# An antibody Fv against the N-terminal surface of ATG27

The surface covered in this study belongs to autophagy-related protein 27 (ATG27) of *Vanderwaltozyma polyspora*. It consists mostly of loops, including the N-terminal segment of the sequence shown, with smaller contributions from helix and strands. Charged, polar and hydrophobic side chains lie close together on it.

Target sequence: LKCANNRVLRKYHIDKHSAKKSVARDTPPSKTTEKWYVNPCEEHPADDIYDGCDKSDDICGIVMVDLPVFNKDPFVIKRIEATDMASFTATEESNALVLRYTGISWGQNMVAANIRYFCDKNSNEDEITSSIWANNDISIIIKGPSGCKK

Starting Fv: VH: QVQLVQSGAEVKKPGSSVKVSCKASGYTFTEYWMNWVRQAPGQGLEWIGIIYPGDSDTRYNAKFQGRVTITVDKSTTTAYMELSSLRSEDTAVYFCARLEFEGWYEAFDIWGQGTTVTVSS VL: DIQMTQSPSSLSASVGDRVTITCKASQSIRYYVAWYQQKPGKAPKFLIYAASSLQSGVPDRFSGSGSGTDFTLTISSLQPEDFATYFCQQYYSYPYTFGQGTKLEIK

The two are predicted to dock like this:
Amino acid sequence: LKCANNRVLRKYHIDKHSAKKSVARDTPPSKTTEKWYVNPCEEHPADDIYDGCDKSDDICGIVMVDLPVFNKDPFVIKRIEATDMASFTATEESNALVLRYTGISWGQNMVAANIRYFCDKNSNEDEITSSIWANNDISIIIKGPSGCKK
Amino acid sequence: QVQLVQSGAEVKKPGSSVKVSCKASGYTFTEYWMNWVRQAPGQGLEWIGIIYPGDSDTRYNAKFQGRVTITVDKSTTTAYMELSSLRSEDTAVYFCARLEFEGWYEAFDIWGQGTTVTVSS
Amino acid sequence: DIQMTQSPSSLSASVGDRVTITCKASQSIRYYVAWYQQKPGKAPKFLIYAASSLQSGVPDRFSGSGSGTDFTLTISSLQPEDFATYFCQQYYSYPYTFGQGTKLEIK
């Protein structure tokens, strides 16, 4: 009942939503795709999440490389997973609900994730609008109903 | 000191109702979830329901839905559990218990002394 | 509802013994397990949260382990005050559910 009884999270519509996004970058001679899945509170995650993600993950990030010049299928080179067993805090900042996970393993590094939810009352779905690496941390911005107070 | 003090033992007939009180002291009543849990003689523990006194957000075990009502009185820092349509299998010790929720854990950290409810014809 | 099944139902032991009590969940509950001690005529006393974390003031002879579906409470060197009934409890989802209890008795 991580979210239902949490003094911060219980105030928000976060318990009914997950979010997915795929972001492509040109990295010649390859193409790199980052896929993100964020589901901190949804009890029944979708069956069709990204290959290599665990349904119990709060956060899953996958980096894939596509080498079209060599006519090879895309393959995963990095996977980032966070669960509620990692250090987890929920806070309110200015306009955002903020979830912070620490102690996440990425290759041989330890990273942190910051998930910022902004309210969008005009949407029925959460949308990942940004996924940015800085100083070994991943910052993810989500706009949608989860950032709206009940 | 943090304390939950419950009302005294009750003897009830089948089909009647019982209302058990739980007076809280020594902490901010509106900041902690309050639970009701029962224990039949020689048996394990069974969760009845939960209320957040700050806004009266209330959840029930489906087994008791329709027969149980959990309420609070913020002015007296007292929680109540009312169970209706009593049956002999409702004979148990009824506990109130405070839920501590902090970061990654939940626990019933403070319990009332228990209220024995006996249902007999 | 998530069922919590404890084993054994009762256990006889002597002061100084190492005691192990197990708890199995009917589905994965990750580490959302608490353990309680209850003496006759008393309310339960909270011992362990998150499967393995000791509550403040609980003697370090108590320890917990496990994740997923299988959980263990261990008392490393039994003391006279440890003879009681022990319960596991899941807090992964509503309704909260408890194991049926393990009665620890003097041999």

Binder residues are labelled VH or VL and numbered sequentially along each chain, not by an antibody convention. All structures and binding changes here are computed predictions rather than experimental observations. Each step is compared with the working design, the best one so far.

## Step 1: VH D55Q and VL R30N

With VH D55Q and VL R30N, the Fv is as poor a predicted binder as before. The mutations replace charged side chains in CDR-H2 and CDR-L1 with neutral amides. Neither version can be placed reliably on the target, so there are no contacts to compare, and the starting sequence remains the working design.

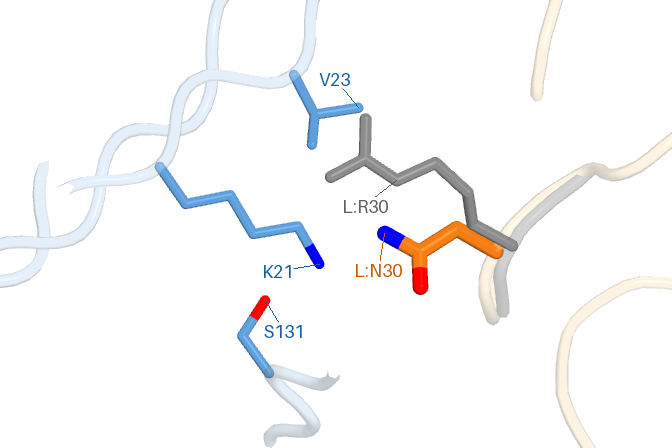
VL R30N is shown with the old binder overlaid on the new pose, the old side chain in gray, the new in orange, and target Lys21, Val23 and Ser131 in blue. The close-ups each come from a single predicted structure, whose polar contacts are dashed; the text follows the consensus of the predictions, so the two can differ.

## Step 2: VH E31D and Y52W, VL Y31S and A50K

The combination of VH E31D, VH Y52W, VL Y31S and VL A50K is strongly favored by the calculation and becomes the working design. The Fv now adopts a defined position. VH Asp31 in CDR-H1 hydrogen-bonds through its backbone to target Arg7, and VH Trp52 in CDR-H2 lies against target Arg10. In CDR-L2, VL Lys50 rests on target Asp84 and hydrogen-bonds to its backbone, while VL Ser31 in CDR-L1 only grazes that residue.

A broad indole ring suits an arginine, and a lysine suits an acidic loop, but no single mutation can be given the credit.

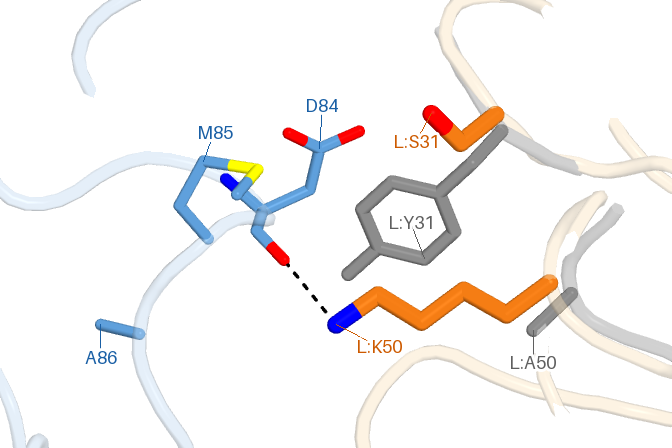
VL Y31S and A50K are shown with target Asp84, Met85 and Ala86.

## Step 3: VH E102I and VL Y94M

Pairing VH E102I with VL Y94M is predicted to be very harmful, and both are discarded. The variant no longer has a dependable placement. Beforehand, VH Glu102 in CDR-H3 has no lasting target contact, whereas VL Tyr94 in CDR-L3 touches target Leu1 and hydrogen-bonds to target Asn5. Methionine lacks both the ring and the hydroxyl, which makes it the likelier cause, although an indirect effect of VH E102I cannot be excluded.

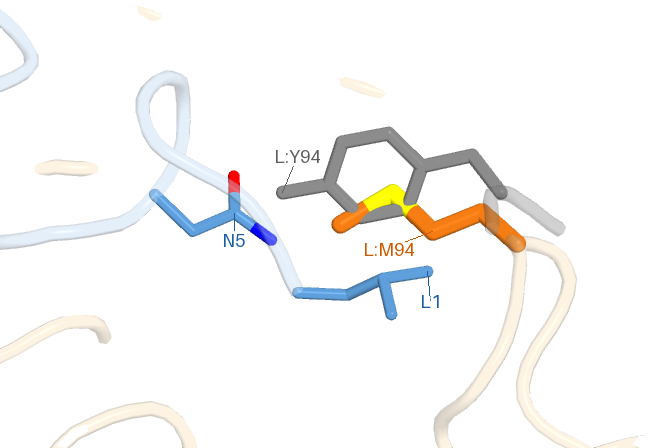
VL Y94M is shown with target Leu1 and Asn5.

## Step 4: VH W104F and VL V33L

VH W104F with VL V33L comes out about level in the prediction and is not adopted. VH Trp104 in CDR-H3 sits among target Lys2, Asp58, Thr83, Asp84, Phe88 and Tyr101, and hydrogen-bonds to the backbone of target Ala86. Phenylalanine keeps these neighbors but cannot make the bond. VL position 33 has no persistent contact in either form. New packing elsewhere, including VH Leu99 on target Asn5, may offset the lost bond.

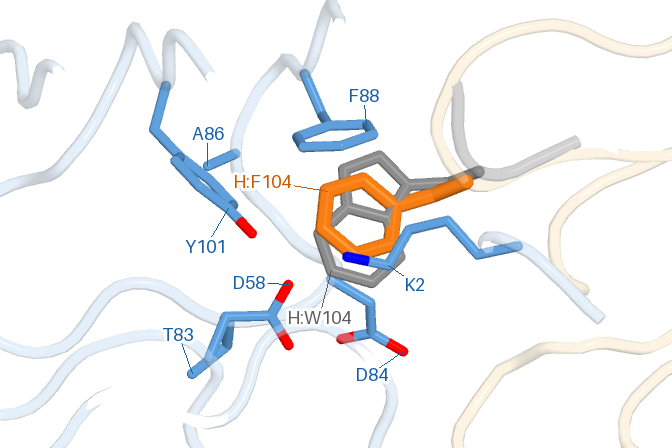
VH W104F is shown among target Lys2, Asp58, Thr83, Asp84, Ala86, Phe88 and Tyr101.

## Step 5: VH I50Q, F101I and A107Y

Together, VH I50Q, F101I and A107Y give a better predicted binder, and all are carried forward. VH Gln50 in CDR-H2 just reaches target Asn5, where isoleucine has no regular contact. In CDR-H3, VH Ile101 keeps the phenylalanine's contact with target Asn5 but gives up target Asn6, and VH position 107 still has no stable partner.

Elsewhere, VH Leu99, VL Tyr32 and VL Lys50 gain packing on target Asn5, Asp84 and Met85, respectively, while VH Trp104 leaves target Thr83. The benefit may reflect a general resettling of the loops.

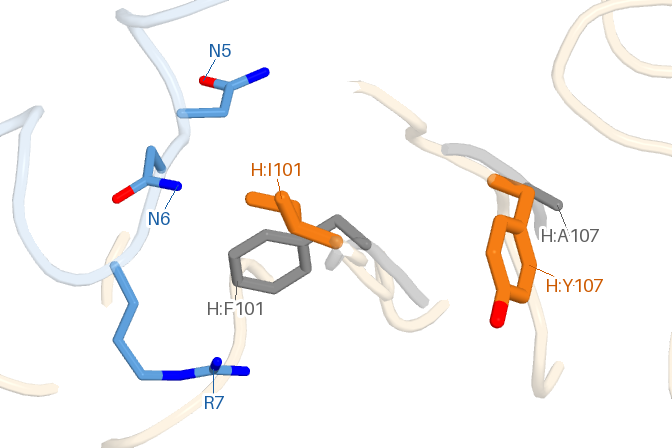
VH F101I and A107Y are shown with target Asn5, Asn6 and Arg7.

## Step 6: VH Y105T

The calculation disfavors VH Y105T, so tyrosine stays. This CDR-H3 residue only brushes target Asp84, and threonine makes no sustained contact. Around it, VH Trp104 loses packing on target Tyr101, VH Glu106 on target Asn5, and VL Tyr32 on target Asp84. Some new packing appears, but VH Arg59 also approaches the like-charged target Lys150. The tyrosine may matter mainly by supporting its neighbors.

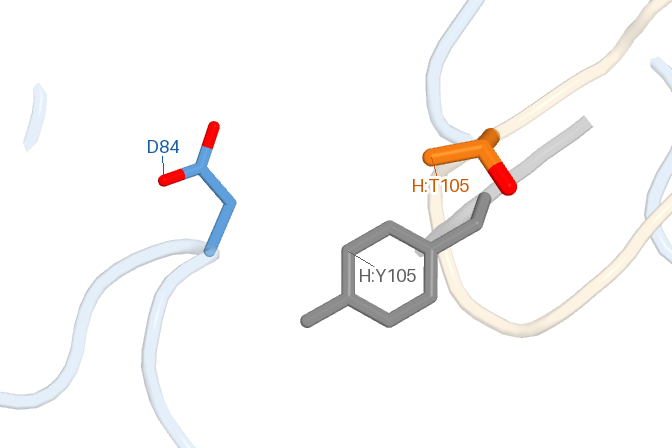
VH Y105T is shown with target Asp84.

## Step 7: VH W104F

On its own, VH W104F comes out ahead in the prediction and joins the working design. Both rings contact target Lys2, Asp84, Phe88 and Tyr101, so the contacts do not explain the gain. Unlike in step 4, the tryptophan has no hydrogen bond to lose, and the smaller ring may simply fit more easily. That earlier step also differs in its background sequence and its accompanying mutation.

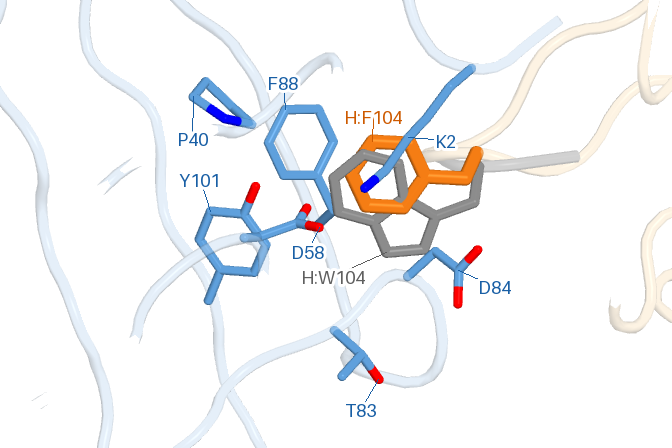
VH W104F is shown among target Lys2, Pro40, Asp58, Thr83, Asp84, Phe88 and Tyr101.

## Step 8: VH Y105T

Next to VH Phe104, VH Y105T is predicted to be harmless, though it brings no gain and is not kept. Light contacts with target Asp84 and Met85 disappear, and VL Tyr32 loses its hydrogen bond to target Asp84. In possible compensation, VH Phe104 adds contacts with target Asp58 and Thr83. Comparison with step 6 suggests that the need for this tyrosine depends on the adjacent ring.

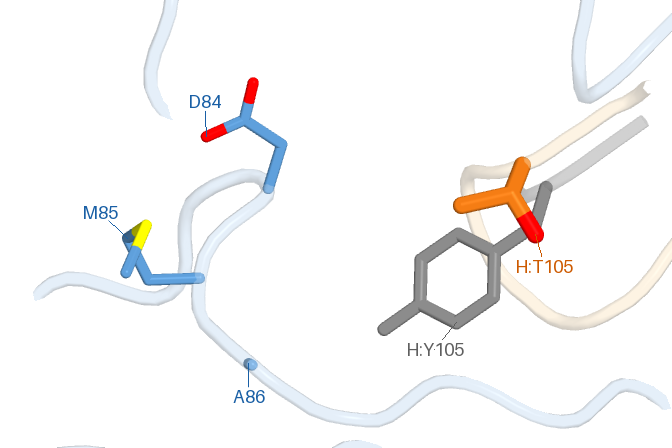
VH Y105T is shown with target Asp84, Met85 and Ala86.

## Step 9: VL A34N

VL A34N is neither favored nor disfavored, and the working design keeps alanine. Neither side chain at this CDR-L1 position engages the target consistently. Hydrogen bonds appear elsewhere, from the VH Ile101 backbone to target Arg7 and from VL Lys50 to the target Asp84 backbone, without improving predicted binding.

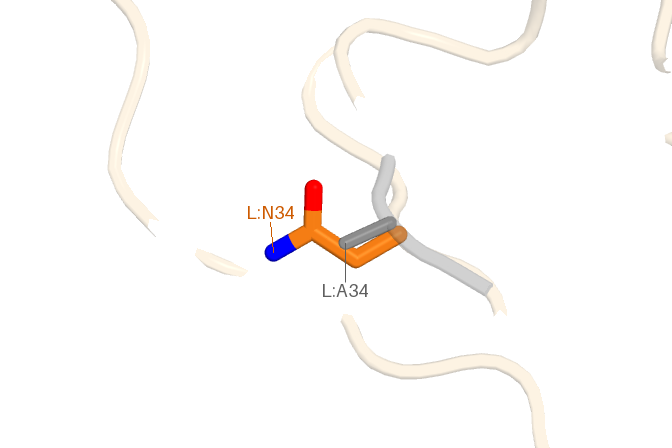
VL A34N is shown with no target residue near enough to draw.

## Step 10: VL R30V and Y91W

A poorer predicted binder results from VL R30V with VL Y91W, and the pair is dropped. VL Arg30 in CDR-L1 forms salt bridges with target Glu42 and Asp84, despite lying near the positive target Lys2. Valine removes that repulsion but also the bridges, and scarcely reaches target Asp84. In CDR-L3, VL Trp91 preserves the tyrosine's main-chain hydrogen bond with target Leu1 and adds packing on target Lys2. The lost salt bridges are the more plausible cause, though the mutations are not tested separately.

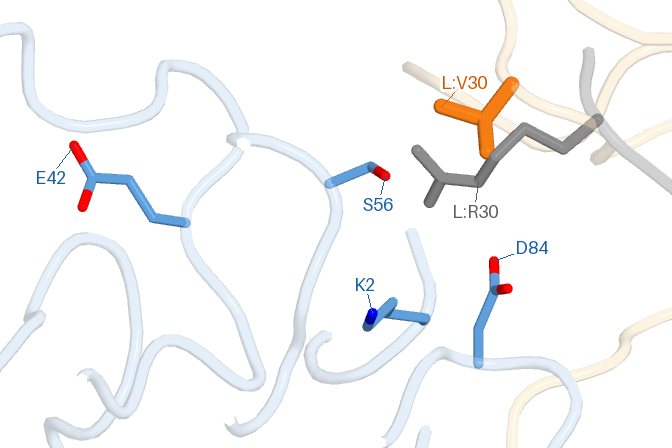
VL R30V is shown with target Lys2, Glu42, Ser56 and Asp84.

## Step 11: VH I110Y and VL V33L

VH I110Y and VL V33L leave the prediction essentially unchanged and are set aside. Neither position, in CDR-H3 and CDR-L1 respectively, holds a target contact before or after. VH Leu99 loses packing on target Asn5, as does VL Tyr32 on target Lys2 and Asp84, at no evident cost.

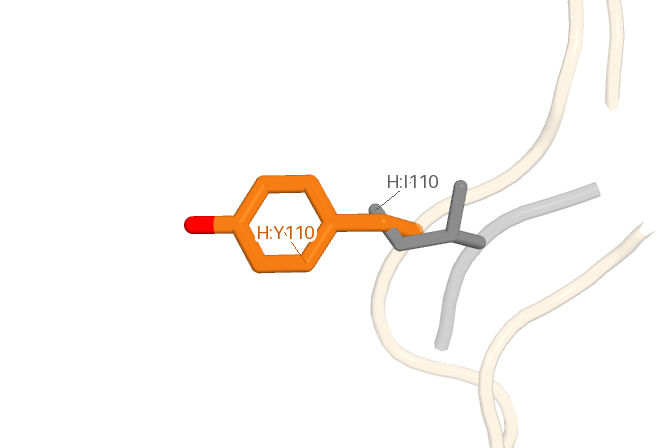
VH I110Y is shown with no target residue within drawing range.

## Step 12: VH I101V and VL V33L

VH I101V with VL V33L comes out slightly ahead in the prediction, and both enter the working design. Valine, one carbon smaller than isoleucine, still rests on target Asn5, and VL Leu33 remains without a steady partner. VH Trp33 gains packing on target Arg10, which may account for the small advantage, but which mutation brings this about is unclear.

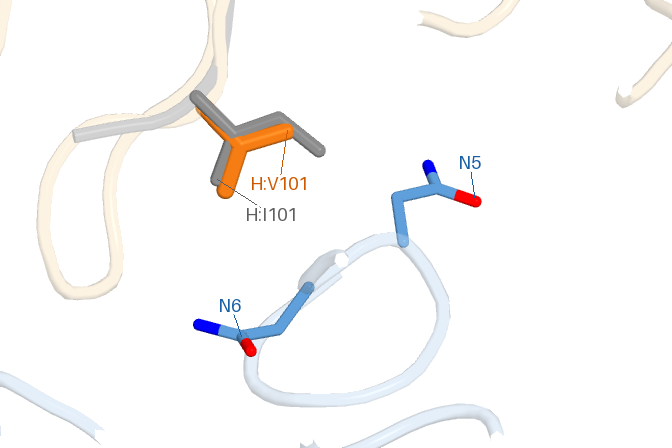
VH I101V is shown with target Asn5 and Asn6.

## Step 13: VH Y105T

In this background, VH Y105T is predicted to be roughly neutral and is not retained. VH Tyr105 now hydrogen-bonds to the backbone of target Asp84. The shorter threonine loses that bond, while VH Val101 picks up a contact with target Asn6. The bond therefore appears dispensable.

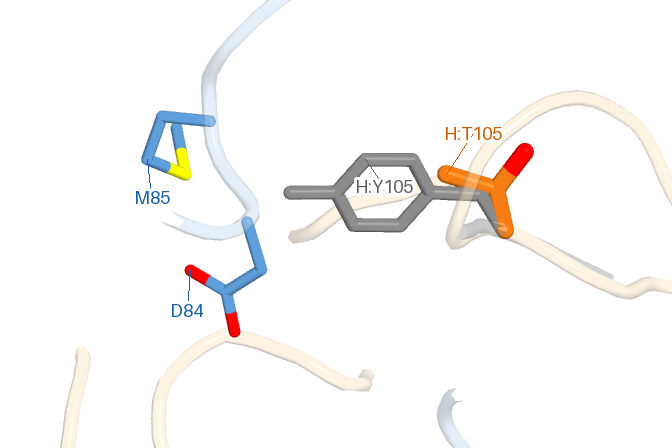
VH Y105T is shown with target Asp84 and Met85.

## Step 14: VH F104D

VH F104D falls far behind in the prediction and is rejected. Aspartate still touches target Lys2 and Phe88, but it loses the ring's contacts with target Asp84 and Tyr101 and brings a negative charge close to target Asp58. Target Asp84 also loses its salt bridge to VL Arg30 and its contacts with VL Tyr32. A carboxylate probably suits this partly aromatic, partly acidic site badly, and new contacts with target Leu1 and Asn6 do not make up for it.

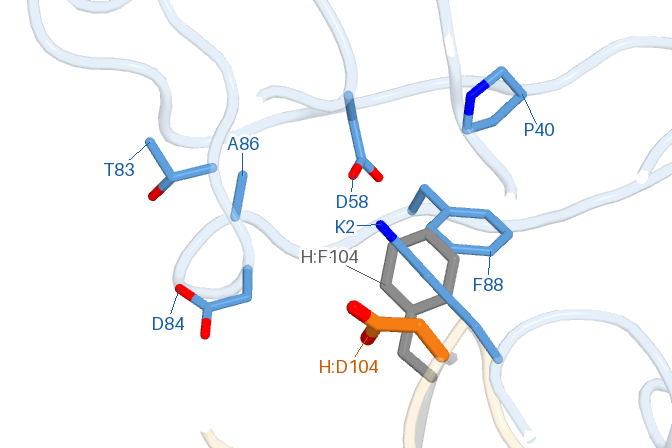
VH F104D is shown among target Lys2, Pro40, Asp58, Thr83, Asp84, Ala86 and Phe88.

## The resulting design

The best design is that of step 12, carrying VH E31D, I50Q, Y52W, F101V, W104F and A107Y with VL Y31S, V33L and A50K. It is a far better predicted binder than the starting Fv, although confidence in its modelled interface is only moderate.

Final Fv: VH: QVQLVQSGAEVKKPGSSVKVSCKASGYTFTDYWMNWVRQAPGQGLEWIGQIWPGDSDTRYNAKFQGRVTITVDKSTTTAYMELSSLRSEDTAVYFCARLEVEGFYEYFDIWGQGTTVTVSS VL: DIQMTQSPSSLSASVGDRVTITCKASQSIRSYLAWYQQKPGKAPKFLIYKASSLQSGVPDRFSGSGSGTDFTLTISSLQPEDFATYFCQQYYSYPYTFGQGTKLEIK

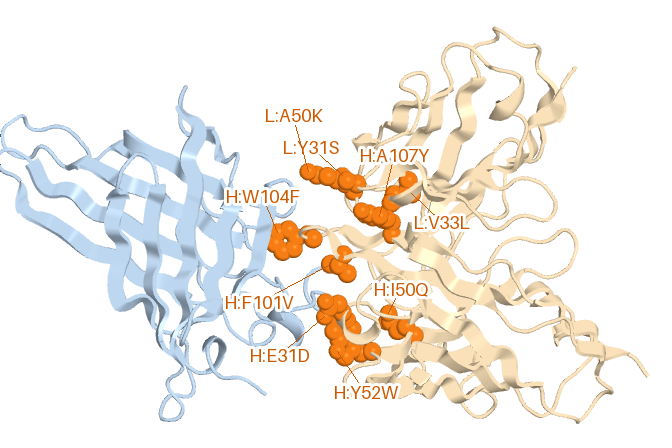
The final complex is shown with the target in pale blue, the binder in pale orange and the side chains that differ from the start as orange spheres.

## What this surface asks of a binder

The predictions favor an aromatic side chain at VH 104, facing target Lys2, Asp84, Phe88 and Tyr101, with phenylalanine ahead of tryptophan when compared alone. On the less direct evidence of combined mutations, they also favor tyrosine at VL 94 for target Leu1 and Asn5, arginine at VL 30 for target Glu42 and Asp84, and lysine at VL 50 beside target Asp84 and Met85. A small branched hydrophobic residue suffices at VH 101. In the final model, target Arg10 is held by the rings of VH Trp33 and Trp52 and by salt bridges from VH Asp55 and Asp57.

The calculations argue against a negative charge at VH 104 and, less certainly, against nonpolar replacements for VL Arg30 or VL Tyr94. Shortening VH Tyr105 to threonine is tolerated beside VH Phe104 but not beside VH Trp104, and steps that alter only positions without target contact bring no predicted gain.